Q: How does a nanobody grip a largely helical surface where greasy leucine and aromatic side chains lie beside acidic groups that prefer water?

A: That is the problem at this site on ribosomal protein S18-alanine N-acetyltransferase from Heimdallarchaeum. All structures here, and all gains, losses or ties in binding, are computed rather than measured.

Q: The target is: MIRIREMQTEDIVDVYDLERITFAFPFPELYISLIFFQNPDLCFALEIDVNLSNNNNSYSKIIGFILGGRSSFKSEAHILSIAIHRNFRKKGYGKMILRYFITRVKELGFNSIKLEVRVTNNYAINLYEKMGFKRIRTIRKYYEDRENAYLYRLIL

The starting nanobody, our first reference, is: QVQLQESGGGLVQAGGSLRLSCAASGSDSSIDIGGWYRQAPGKQRELVAVIFGEKAYYADSVKGRFTISRDNAKNTVYLQMDSLRPEDTAVYYCNAIFEDNPTPAYWGQGTQVTVSS

Co-folded model of the target and the binder:
Amino acid sequence: MIRIREMQTEDIVDVYDLERITFAFPFPELYISLIFFQNPDLCFALEIDVNLSNNNNSYSKIIGFILGGRSSFKSEAHILSIAIHRNFRKKGYGKMILRYFITRVKELGFNSIKLEVRVTNNYAINLYEKMGFKRIRTIRKYYEDRENAYLYRLIL
Amino acid sequence: QVQLQESGGGLVQAGGSLRLSCAASGSDSSIDIGGWYRQAPGKQRELVAVIFGEKAYYADSVKGRFTISRDNAKNTVYLQMDSLRPEDTAVYYCNAIFEDNPTPAYWGQGTQVTVSS
Repeated sequence: MIRIREMQTEDIVDVYDLERITFAFPFPELYISLIFFQNPDLCFALEIDVNLSNNNNSYSKIIGFILGGRSSFKSEAHILSIAIHRNFRKKGYGKMILRYFITRVKELGFNSIKLEVRVTNNYAINLYEKMGFKRIRTIRKYYEDRENAYLYRLIL
Repeated sequence: QVQLQESGGGLVQAGGSLRLSCAASGSDSSIDIGGWYRQAPGKQRELVAVIFGEKAYYADSVKGRFTISRDNAKNTVYLQMDSLRPEDTAVYYCNAIFEDNPTPAYWGQGTQVTVSS
């Protein structure tokens, strides 16, 4: 069973583990902790039930997350990090958690959502454009390895 | 080279108090984000508290009992632990991110807290 829910404090270690194996320059765990405590209403986990075939036991595994923040200038939400575990990609889960985030952000009264994406990440770019995000500009040498980013925004 | 040194751990009876300290040395800049994590034997590390500027945040299991604070003049982060319970028994680790170098985050060596019933 797949479900999306608000992140809990107990999830921070698992979210950091997924962040660390997903990104070349992952956020430190302490920074993820700060993001979560400042924005608990904008941080979400995607989890799957794992059934242990030898008995009726099951447990939940975090296979995706979204960490959101707030812009200080406008009522604008900021997607700071989003990931789906590589073994669960191309199954619609990225769209699912992003749609969930958009719905929650609308309910909270935000006017827009922004994000940055590597100019080479065509899969993510296609997803964002399908979801209605518009490319605003290129940010040169945005990432630590000097790759450019596109800034995308969705007006709510 | 940056070092974080925890102190103030020990053995205490349930209901007692301890104050942990985390002193930074070897950095030209102040701590930007400070945190305390803990790990009991055989368990996963868990967040206890975070301080950023004057704002403090706590895990639900310690809220109302623990207080994180900082002394910028001493470049030191504190964890005041009141109403201690046996479940608080763990090694407590300080973690910090510094203002002029947000990566990497630095870890202390840990200090043992043991709460007897």

Numbering is sequential, not by an antibody scheme. Were the binder to carry isoleucine 33 to arginine, tyrosine 57 to leucine and alanine 59 to asparagine, how would it fare?

A: Binder Ile33 rests on target Leu30 and Leu34. Tyr57 covers target Leu34, Phe37 and Gln38, hydrogen bonding to the last, while Ala59 grazes target Thr9 and Phe37. The mutant is predicted to fare far worse, with no reliable pose. Placing a charge beside leucines may contribute.

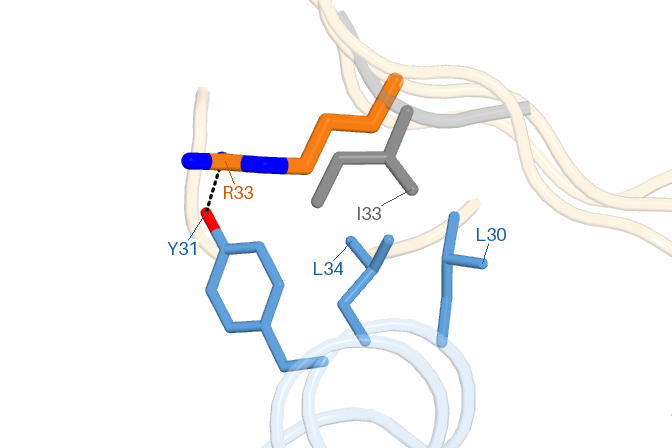
Isoleucine 33 to arginine, with the old side chain gray, the new one orange, and target Leu30, Tyr31 and Leu34 blue. Dashes in these pictures mark polar contacts in a single prediction; only those that persist from model to model count as bonds in the text.

Q: Does the mutant with glycine 34 to aspartate and phenylalanine 52 to leucine outperform the reference?

A: Binder Gly34 brushes target Leu30, and Phe52 lies against target Leu34. No, it is predicted to underperform badly. No dependable pose emerges; perhaps a carboxylate is costly to bury near leucine.

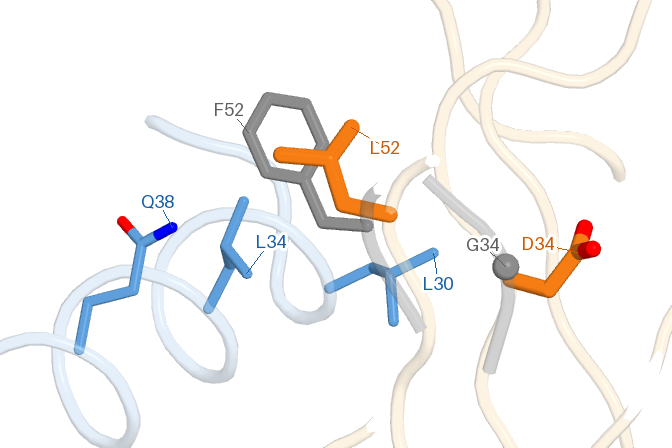
Glycine 34 to aspartate and phenylalanine 52 to leucine, with target Leu30, Leu34 and Gln38.

Q: Is binding better after isoleucine 33 to leucine and tyrosine 57 to histidine?

A: Both old residues touch target Leu34, among their other partners. Predicted binding is worse. Binder Leu33 keeps both leucines and adds target Tyr31, but His57 retains only target Phe37. Losing tyrosine's reach and hydrogen bond is a plausible cause.

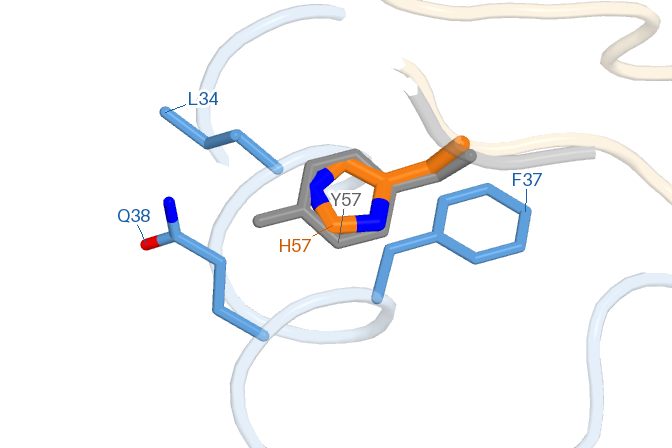
Tyrosine 57 to histidine, with target Leu34, Phe37 and Gln38.

Q: What verdict would you give serine 30 to aspartate?

A: This CDR1 serine has no lasting target contact. Neutral; modelled binding is flat. Aspartate finds no partner either, which probably explains the tie, and serine stays.

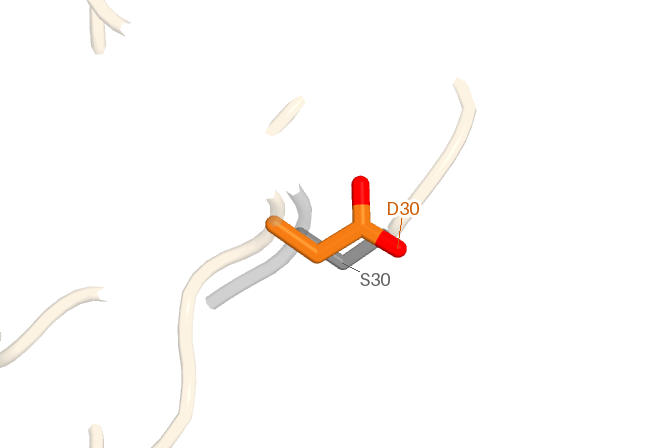
Serine 30 to aspartate, with no target residue near enough to draw.

Q: Are valine 50 to serine and tyrosine 57 to isoleucine tolerated without loss of affinity?

A: In CDR2, Val50 sits against target Leu30, Leu34 and Phe37, sharing the last two with Tyr57. No, much of the predicted affinity is lost, and the pose is uncertain. A small hydroxyl side chain and a missing ring probably cover this greasy patch poorly.

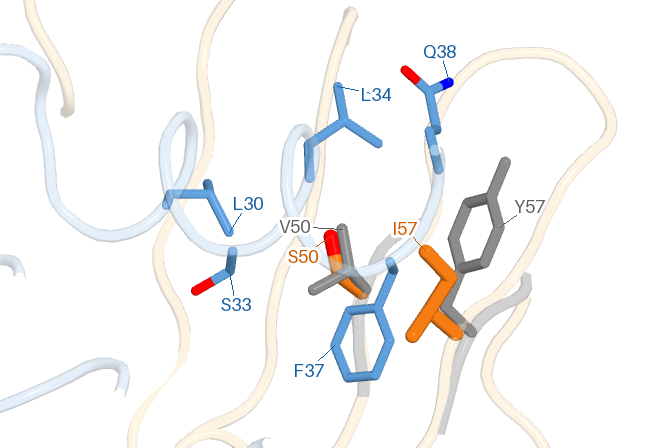
Valine 50 to serine and tyrosine 57 to isoleucine, overlaid on the earlier pose, with target Leu30, Leu34 and Phe37.

Q: How would the binder fare with valine 50 to isoleucine, threonine 103 to serine and proline 104 to valine?

A: Val50 covers that same patch. In CDR3, Thr103 leans on target Pro28, and Pro104 has no steady partner. It is expected to fare better, and becomes the reference. Ile50 adds target Ser33, Ser103 hydrogen bonds to target Glu144, and Val104 skims target Pro28, though binder Leu47 loses target Ile12. Isoleucine's extra carbon may fill space, but no substitution can be credited alone.

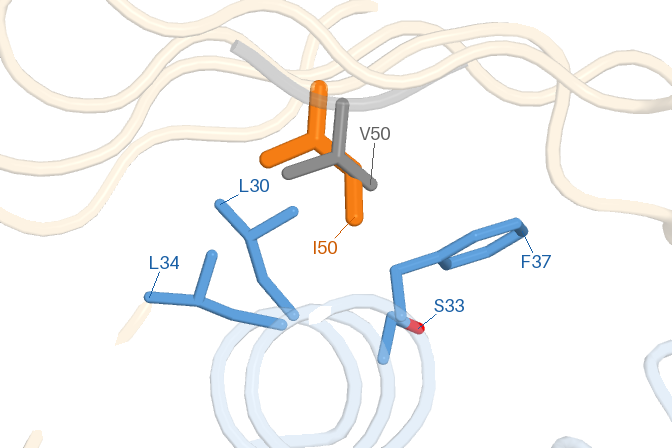
Valine 50 to isoleucine, with target Leu30, Ser33, Leu34 and Phe37.

Q: Does combining glycine 35 to leucine, isoleucine 50 to proline and phenylalanine 52 to glutamine beat that reference?

A: Binder Gly35 grazes target Leu30, Ile50 spans the hydrophobic patch, and Phe52 meets target Leu34. No, it is predicted to fall far short, with no trustworthy pose. Proline may distort the strand, and leucine may not fit where glycine does.

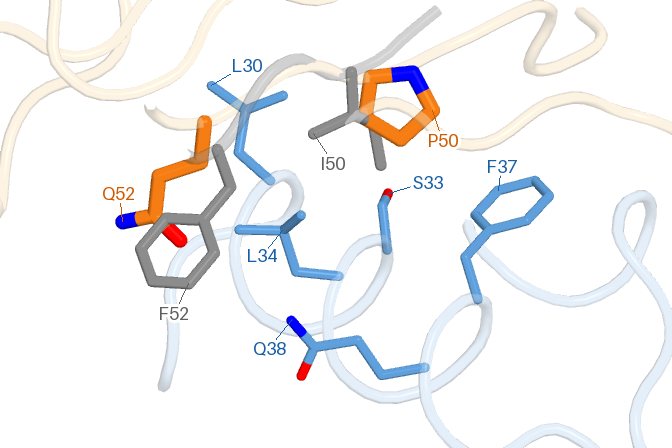
Isoleucine 50 to proline and phenylalanine 52 to glutamine, with target Leu30, Leu34 and Phe37.

Q: Is binding better after alanine 59 to proline, or not?

A: In the current reference, this CDR2 alanine has no steady contact. Better, yes, by prediction, so proline is carried forward. It settles against target Phe37, probably adding nonpolar contact while stiffening the backbone.

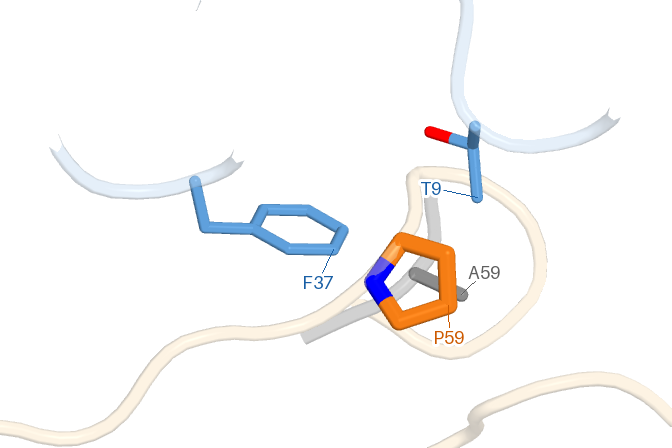
Alanine 59 to proline, with target Thr9 and Phe37.

Q: What is your verdict on glycine 35 to serine with phenylalanine 52 to leucine?

A: The glycine lightly touches target Leu30, and the phenylalanine rests on target Leu34. Unfavourable; computed binding drops sharply. Ser35 presses on target Leu30 and Leu52 keeps target Leu34, but binder Tyr37 loses its contact with Leu30. Even a small side chain at 35 may disturb neighbouring packing.

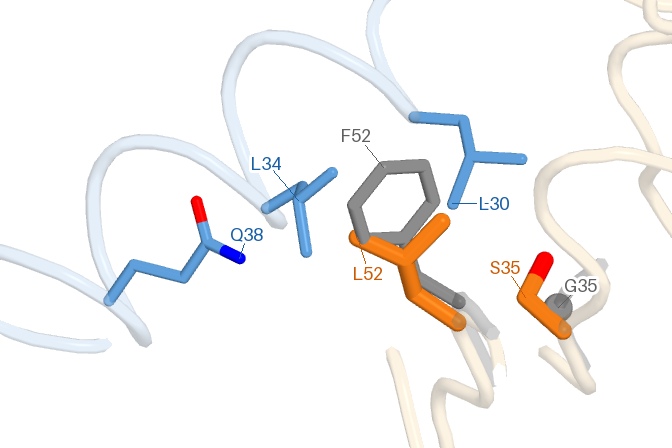
Glycine 35 to serine and phenylalanine 52 to leucine, with target Leu30, Leu34 and Gln38.

Q: Are phenylalanine 52 to asparagine and alanine 105 to serine tolerated?

A: Phe52 contacts target Leu34, while Ala105 in CDR3 brushes target Pro28. Yes, predicted affinity is unchanged, and the reference stands. Both contacts persist. A ring at 52 thus seems dispensable, casting suspicion on the substitutions that accompany its other replacements.

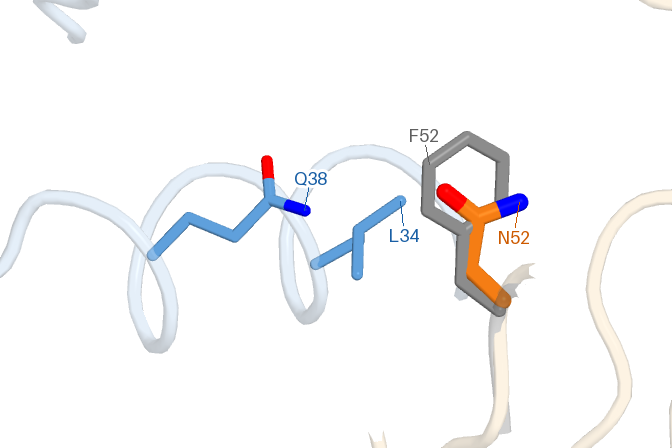
Phenylalanine 52 to asparagine, with target Leu34 and Gln38.

Q: Were the binder to carry glycine 34 to leucine, proline 59 to tryptophan and alanine 105 to methionine, how would it fare?

A: The glycine and alanine skim target Leu30 and Pro28 respectively; the proline lies on target Phe37. Far worse, by prediction. Binder Leu34 still only grazes target Leu30, Trp59 trades Phe37 for target Thr9, and Met105 reaches target Pro28, Glu29 and Leu30. The added bulk may cost more than those contacts repay.

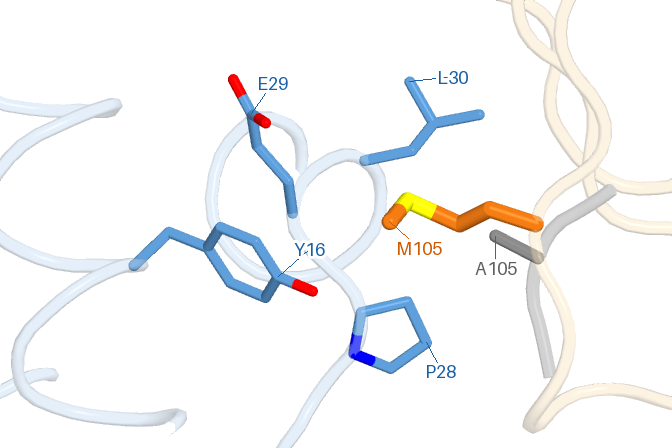
Alanine 105 to methionine, with target Tyr16, Pro28, Glu29 and Leu30.

Q: Does the glutamate 99 to valine mutant outperform the reference?

A: This CDR3 glutamate makes no persistent target contact. No, they are predicted to perform alike, so glutamate stays. Valine also lacks a partner, suggesting that charge matters little here.

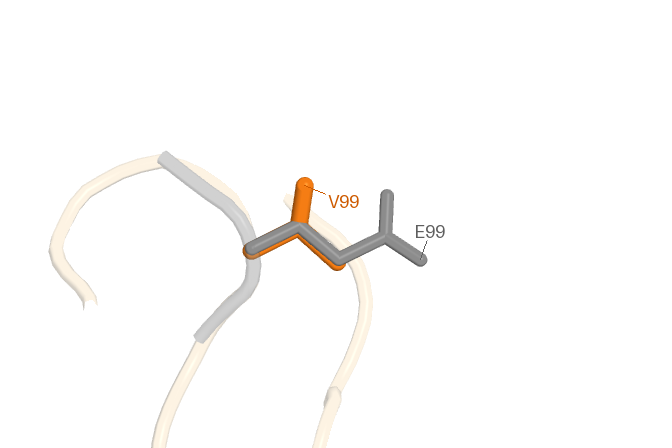
Glutamate 99 to valine, with no target residue close enough to show.

Q: Is binding better after lysine 55 to threonine?

A: Though in CDR2, Lys55 has no stable hold on the target. Not better; modelled binding is unchanged, and lysine stays. Threonine is equally unengaged, presumably because this position lies outside the interface.

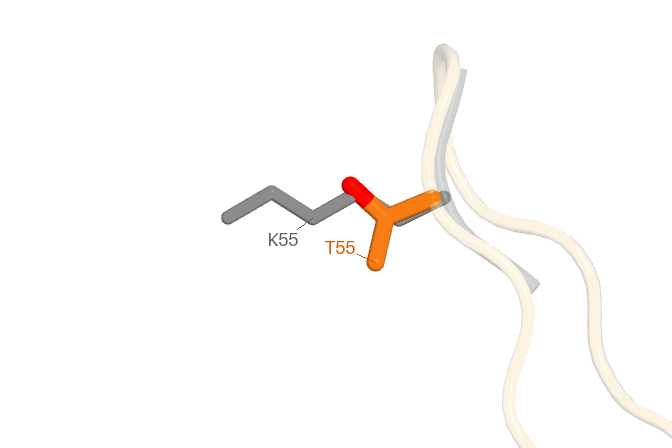
Lysine 55 to threonine, with no target residue within drawing range.

Q: What verdict would you give asparagine 95 to valine with alanine 105 to glycine?

A: In CDR3, Asn95 lies against target Leu30, and Ala105 grazes target Pro28. Favourable; predicted binding goes up, and both enter the reference. Val95 and Gly105 keep those contacts, binder Tyr37 gains a hydrogen bond to the backbone of target Glu29, and Ile50 renews its contact with target Phe37. Valine probably suits a leucine neighbour better than an amide does, though glycine may contribute.

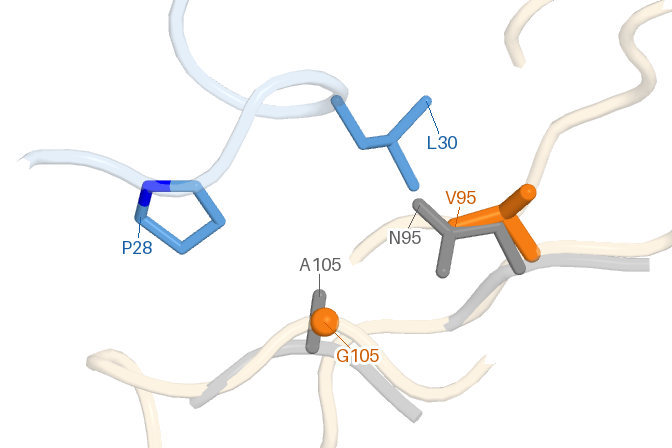
Asparagine 95 to valine and alanine 105 to glycine, with target Pro28 and Leu30.

Q: Is alanine 96 to leucine tolerated without loss of affinity?

A: This CDR3 alanine only just reaches target Leu30. Yes, with predicted affinity unchanged, so alanine stays. Leucine's contact is equally faint, perhaps because it points away. Binder Tyr37 gains a hydrogen bond to that target leucine's backbone without evident benefit.

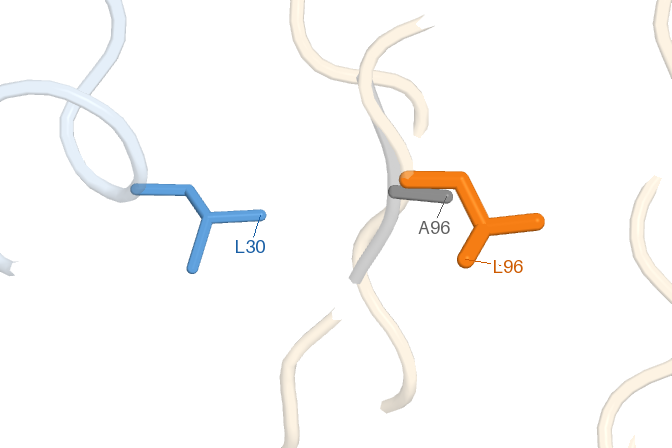
Alanine 96 to leucine, with target Leu30.

Q: How would the binder fare with glycine 34 to lysine and tyrosine 57 to phenylalanine?

A: The glycine brushes target Leu30; the tyrosine covers target Leu34, Phe37 and Gln38. It is expected to fare far worse. Phe57 keeps the packing but loses the hydrogen bond to Gln38, while binder Lys34 scarcely meets target Leu30. The missing hydroxyl, a long charged chain replacing glycine, or both could be responsible.

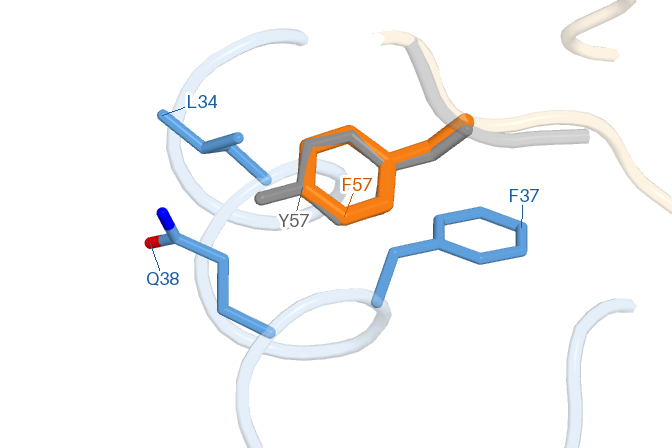
Tyrosine 57 to phenylalanine, with target Leu34, Phe37 and Gln38.

Q: Which design comes out best overall?

A: The one carrying Ile50, Pro59, Val95, Ser103, Val104 and Gly105, predicted to bind far better than the start, with a confidently modelled interface.

Its sequence is: QVQLQESGGGLVQAGGSLRLSCAASGSDSSIDIGGWYRQAPGKQRELVAIIFGEKAYYPDSVKGRFTISRDNAKNTVYLQMDSLRPEDTAVYYCVAIFEDNPSVGYWGQGTQVTVSS

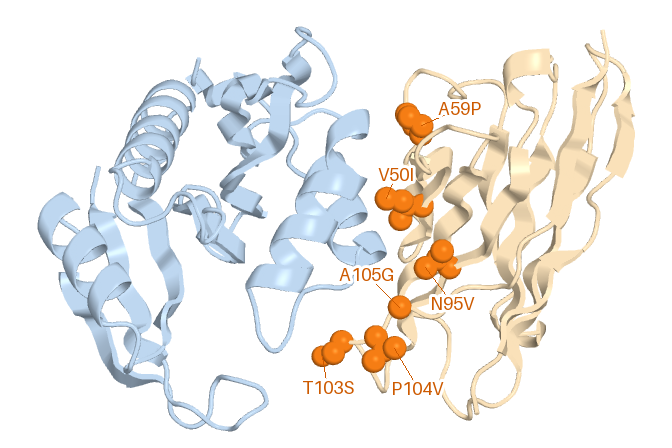
The final complex, with the target pale blue, the binder pale orange and substituted side chains as orange spheres.

Q: What does this target want from a binder?

A: The predictions favour nonpolar cover over target Leu30, Leu34 and Phe37, supplied by binder Ile33, Leu47, Ile50, Pro59 and Val95, with Ile97 extending to target Pro28 and Tyr31. Binder Tyr57 offers both a ring and a hydrogen bond to target Gln38. Framework residues meet other polar groups: Tyr37 bonds to target Ser33 and the Glu29 backbone, Gln44 bonds to target Asp14, and Arg45 forms a salt bridge with target Glu29, although no mutant tests these three.

Binder positions 30, 52, 55, 96 and 99 allow some change. The predictions argue against enlarging binder Gly34 or Gly35, putting serine or proline at 50, or replacing Tyr57, though each warning rests on mutants with several substitutions.